# Substitutions in a nanobody against a YcfA family protein

The target, a YcfA family protein from Bacteroidales: MYNRSNITTFAVLKLNKRSMKVVKVSKIIHDLEKAGWRMDRMRGSHREYVHPTKKGTVTVNGKKSDDVCGFLLKSIERQSGMKF

The starting nanobody: EVQLLESGGGLVQPGGSLRLSCAASGRTDSILAMGWFRQAPGKGREFVATILTFNGNAYYGDSVKGRFTISRDNSKNTAYLQMNSLRAEDTAVYYCAALDLSGGNLRRPEEYAYWGQGTQVTVSS

Residues are numbered sequentially along each chain. At the outset, the binder's CDR3 runs along the target's Asp66 to Phe71, a loop leading into a helix, while CDR1 and CDR2 lie near the target's Lys14 to Val22. All structures and binding effects here are predicted by computer, and none is measured in a laboratory. Each variant is compared with the reference, the best design so far.

1. Is the predicted effect of T53Q+L99M+R108K on affinity enhancing, neutral or detrimental? Detrimental. In the reference, CDR2's Thr53 hydrogen-bonds to target Lys17, while CDR3's Leu99 grazes target Cys69 and its Arg108 grazes Gly62 and Asp66. The variant has no reliable bound structure, so the cause is unclear.

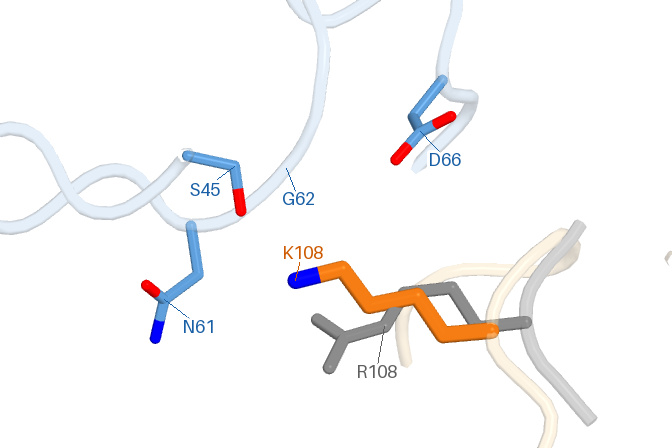
R108K near target Ser45, Asn61, Gly62 and Asp66, with the old side chain gray, the new one orange and target residues blue. In every panel, a dashed line is a polar contact in that particular model; some don't hold up in repeat predictions, and the text doesn't count them.

2. Does F54T push the computed affinity up or down? Up. Phe54 in CDR2 rests against target Lys17, Arg18 and Met20. Threonine keeps only Lys17, and the binder's Asp29 gains a backbone hydrogen bond to that lysine. A small polar residue may suit this charged patch better than a bulky ring. F54T joins the reference.

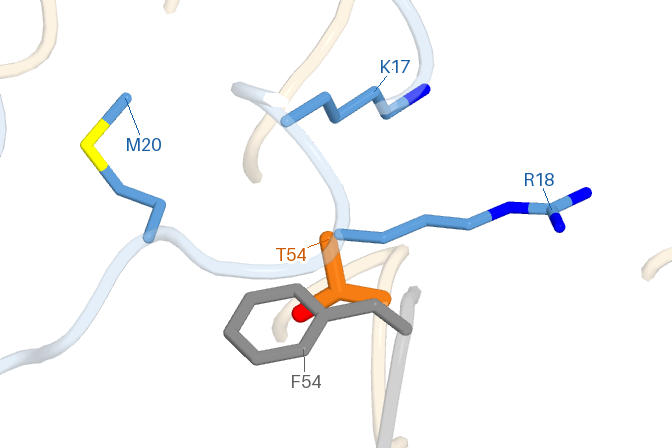
F54T beside target Lys17, Arg18 and Met20.

3. Is L32Y+S102Y+G103N predicted to be the better binder? No, much worse. CDR1's Leu32 touches target Met20. In CDR3, Ser102 bonds backbone to backbone with target Phe71, and Gly103 brushes Cys69 and Gly70. No dependable pose emerges for the variant. All three replacements are larger, so crowding is plausible.

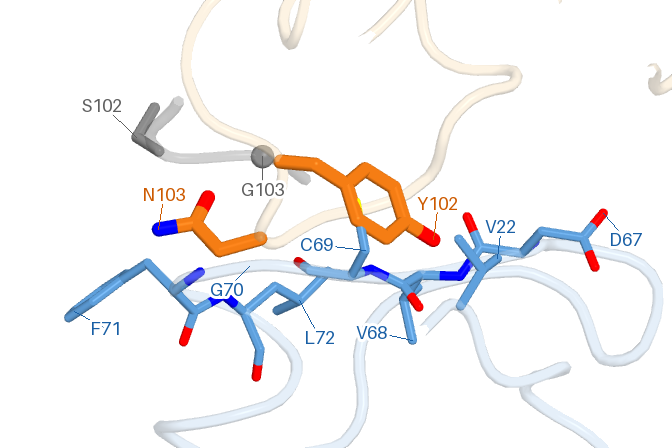
G103N and S102Y laid onto the earlier design's pose, near target Val22 and Asp67 to Leu72.

4. Would E111Y be expected to improve, impair or maintain binding? It likely improves it greatly. Glu111 in CDR3 has no lasting contact with the target, whereas tyrosine lies against the helix residues Phe71 and Leu72. Its ring probably covers a hydrophobic surface that suits a carboxylate poorly. E111Y is carried forward.

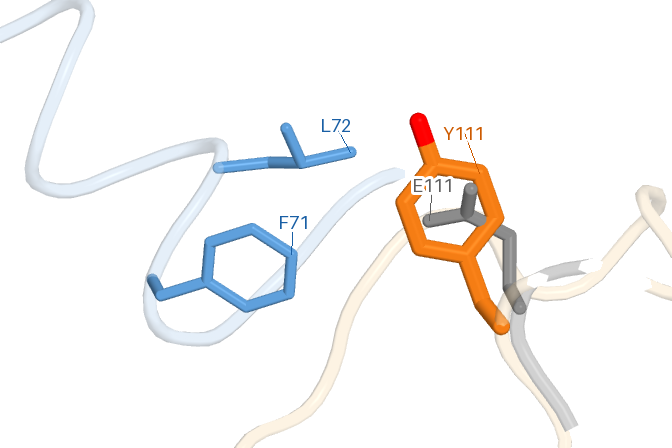
E111Y beside target Phe71 and Leu72.

5. How does P109S classify in its predicted effect on affinity? Neutral. Neither proline nor serine makes a steady target contact from this CDR3 position, and the loop apparently manages without proline's rigidity. The reference keeps Pro109.

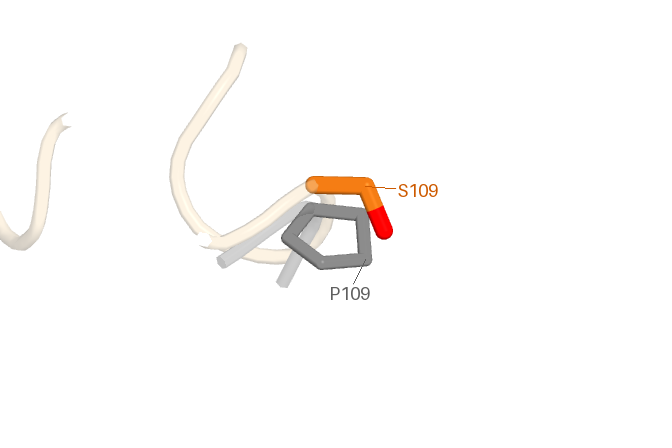
P109S, with no target residue close enough to be drawn.

6. Would you expect L101D to move affinity up or down? Neither direction, it seems. Leu101 in CDR3 leans on target Leu13 and Lys17, while aspartate only skims Met20. The binder also loses Asp29's salt bridge to target Lys14 and Thr53's hydrogen bond to Lys17, which suggests that this edge of the site contributes little. The reference is unchanged.

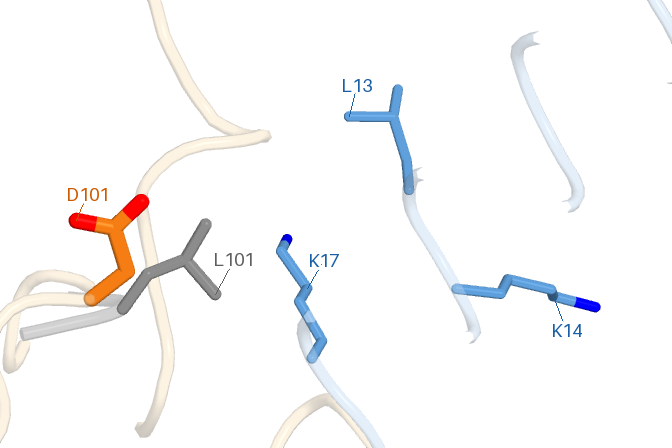
L101D near target Leu13, Lys14 and Lys17.

7. Is the N105R variant predicted to bind better? No, far worse. Asn105 in CDR3 hydrogen-bonds to target Asp66 and fits against both it and Val68. Arginine might seem a natural partner for aspartate, yet the variant finds no convincing pose. The site may demand a compact polar group, so Asn105 stays.

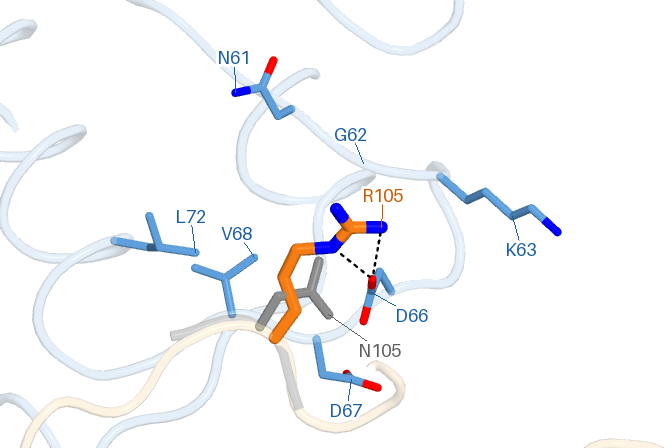
N105R among target Asn61 to Lys63, Asp66 to Val68 and Leu72.

8. Is L101D+G104I+N105I likely to improve, impair or maintain binding? It likely impairs it severely. Ile104 keeps glycine's backbone bond to target Cys69 and adds contact with Leu72. Ile105 touches target Asp66 and Leu72 but gives up asparagine's hydrogen bond and its Val68 contact. Asp101 has no steady partner, and the binder's bonds to target Lys14 and Lys17 disappear. New contacts, from binder Leu52 to target Met20 and binder Arg108 to target Asp66, do not compensate. Since L101D alone is neutral, suspicion falls on the isoleucines.

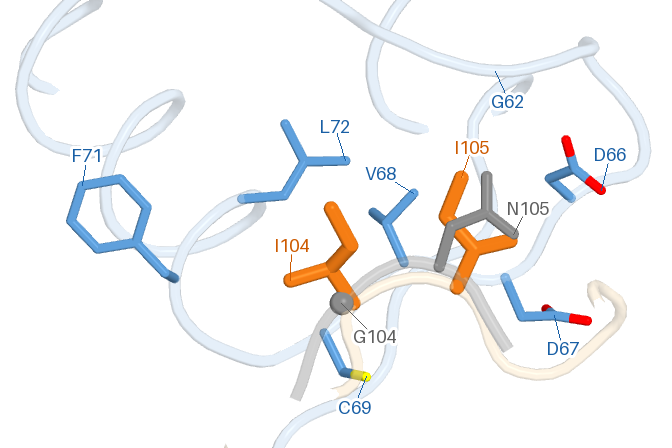
N105I and G104I near target Gly62, Asp66 to Cys69, Phe71 and Leu72.

9. Should Y59E be classed as enhancing, neutral or detrimental in the model? Strongly detrimental. Tyr59 in CDR2 lies across target Val22 and Asp67. Glutamate loses the valine and brings a negative charge beside the aspartate. Repulsion and lost hydrophobic contact probably both count, and Tyr59 is retained.

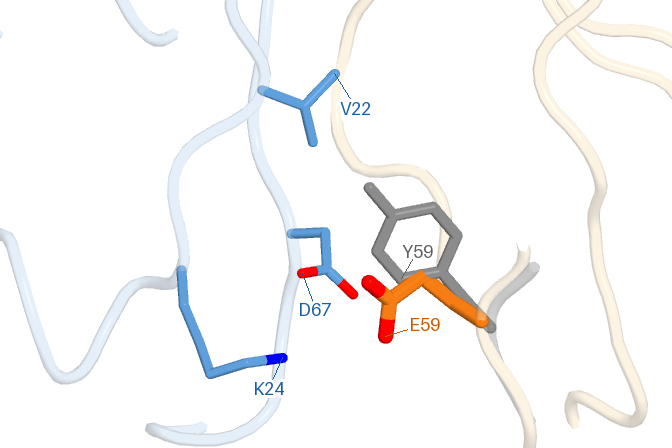
Y59E near target Val22, Lys24 and Asp67.

10. Which way does I31T shift the predicted affinity? Neither way, apparently. This CDR1 residue hydrogen-bonds to target Lys17 through its backbone, which threonine does just as isoleucine does. The side chain seems to matter little, and the reference keeps Ile31.

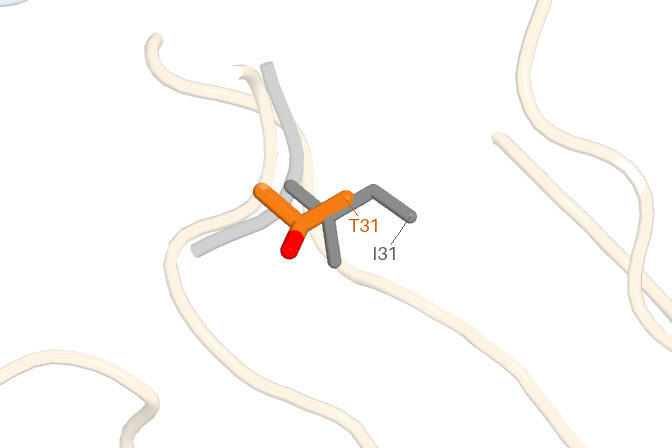
I31T, with no target residue near enough to be drawn.

11. Is D29N predicted to make the better binder? No, a comparable one. Asp29 in CDR1 forms a salt bridge with target Lys14, while neutral asparagine shows only a backbone hydrogen bond to Lys17. As with L101D, the salt bridge looks dispensable. The reference stands.

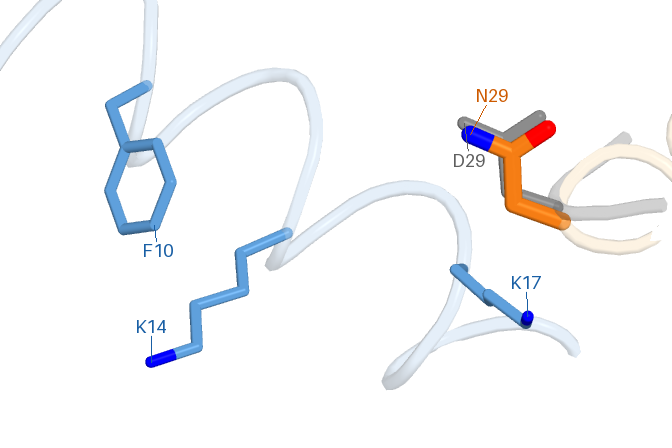
D29N near target Phe10, Lys14 and Lys17.

12. What is the estimate for L32A+L101D+S102Q: improved, impaired or maintained binding? Likely improved. Ala32 still touches target Met20, and Gln102 preserves the backbone bond to Phe71. Asp101 trades target Leu13 and Lys17 for a faint touch on Met20. The binder's bonds to target Lys14 and Lys17 go, its Thr54 meets target Ser19, and its Arg108 comes near the like-charged Lys63. These contacts do not readily explain the gain. L101D alone is neutral, so the other substitutions or the combination may be responsible. All three enter the reference.

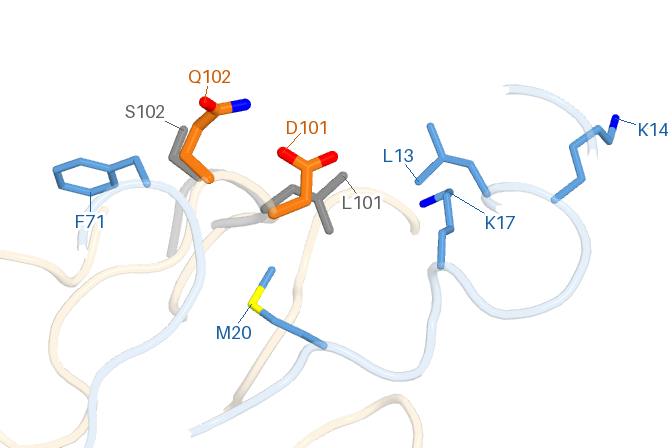
S102Q and L101D near target Leu13, Lys14, Lys17, Met20 and Phe71.

13. Is R107H+R108E+Y111R predicted to be enhancing, neutral or detrimental? Detrimental. His107 hydrogen-bonds to target Asp66 and Asp67 but lacks arginine's salt bridge to Asp67 and its bond to the Ser65 backbone. Arg111 keeps target Phe71 and loses Leu72. Glu108 removes the like-charge pairing with target Lys63 without finding a partner, and the binder's Lys65 now approaches target Lys24. The lost salt bridge and aromatic ring are plausible causes, though neither is isolated here.

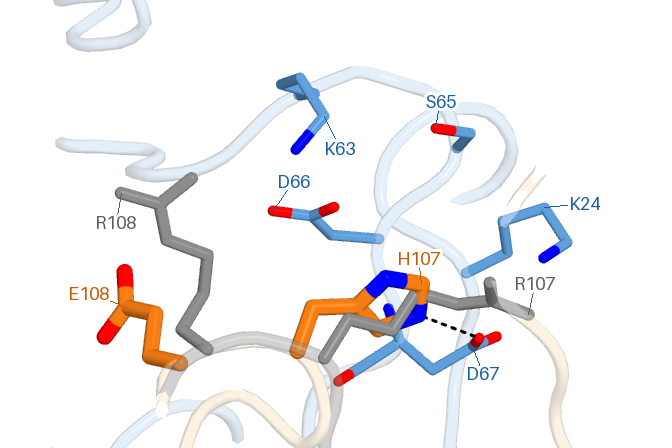
R107H and R108E near target Lys24, Lys63 and Ser65 to Asp67.

14. Does G104L send the modelled affinity up or down? Down, sharply. Leucine keeps the backbone bond to target Cys69 and adds contacts with Gly70, Phe71 and Leu72. Binder Leu99 also reaches target Met20, and binder Arg107 settles against Asp67. However, the binder's Gln102 and Tyr111 lose their links to target Phe71, and its Asn105 loses Val68. A side chain here seems to displace its neighbors, so Gly104 stays.

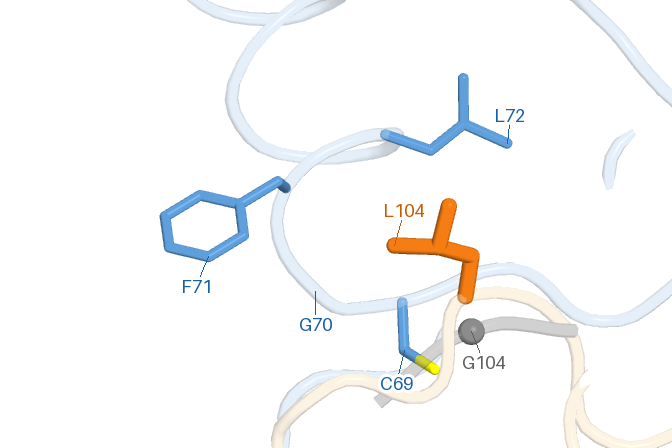
G104L with the old binder laid onto the new pose, beside target Cys69 to Leu72.

15. Is T54S predicted to outperform the reference? No, the two are comparable. Thr54 contacts target Arg18 and Ser19. Serine keeps Arg18 and hydrogen-bonds to its backbone, while the binder's Arg108 no longer sits close to target Lys63. Either small hydroxyl residue seems to serve, and Thr54 remains.

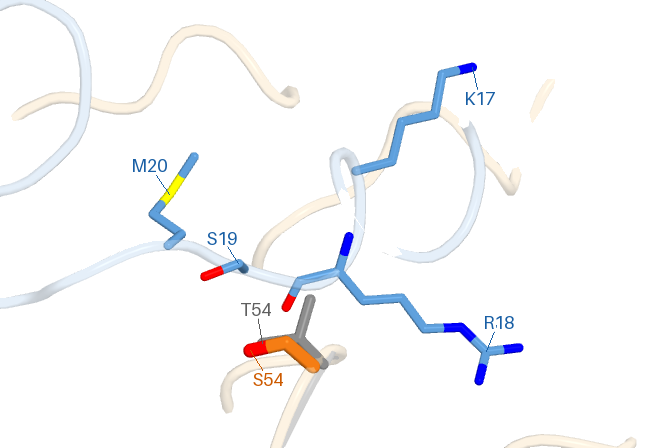
T54S beside target Lys17 to Met20.

16. Should Y59W+G104N+L106V improve, impair or maintain predicted binding? It likely impairs it badly. The binder's Tyr59 and Leu106 both contact target Val22 and Asp67, and the backbones of Leu106 and Gly104 bond to Asp67 and Cys69 respectively. The variant yields no trustworthy complex. Replacing Gly104 fits the earlier setbacks there, but any of the three could contribute.

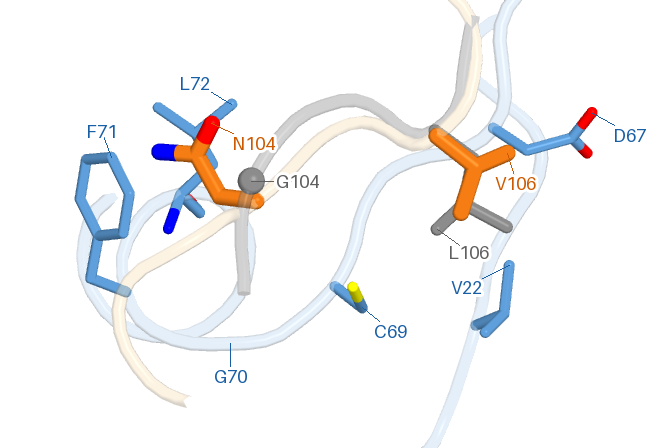
G104N and L106V laid onto the earlier design's pose, near target Val22, Asp67 and Cys69 to Leu72.

The best design overall is variant 12, which carries L32A+F54T+L101D+S102Q+E111Y. It has a confidently modelled interface and is predicted to bind far better than the start.

Its sequence: EVQLLESGGGLVQPGGSLRLSCAASGRTDSIAAMGWFRQAPGKGREFVATILTTNGNAYYGDSVKGRFTISRDNSKNTAYLQMNSLRAEDTAVYYCAALDDQGGNLRRPEYYAYWGQGTQVTVSS

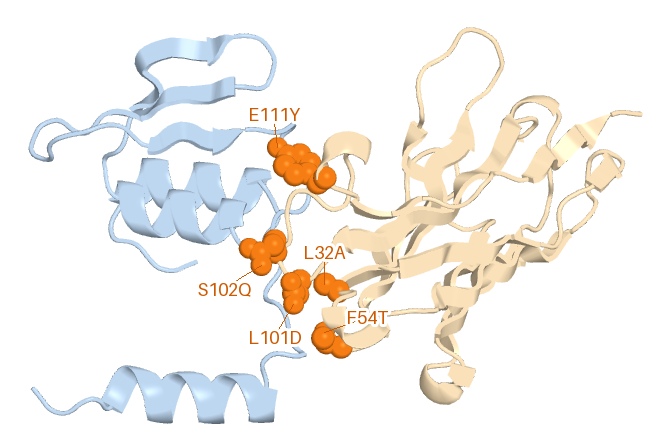
The final complex, with the target pale blue, the binder pale orange and the side chains that differ from the start as orange spheres.

What does this target want from a binder? The predictions favor a CDR3 whose backbone at positions 102, 104 and 106 pairs with target Phe71, Cys69 and Asp67. They favor glycine at 104, asparagine at 105 facing target Asp66 and, less certainly, arginine at 107 for Asp67. Tyrosine at 111 covers the target's Phe71 and Leu72, while Tyr59 and Leu106 cover its Val22. Position 54 does best with a small hydroxyl side chain.

The predictions argue against bulk at 104, a long or hydrophobic replacement at 105, and negative charge at 59. Binder positions 29, 31, 101 and 109 tolerate the substitutions tried, and contacts with the target's Leu13, Lys14 and Lys17 appear optional.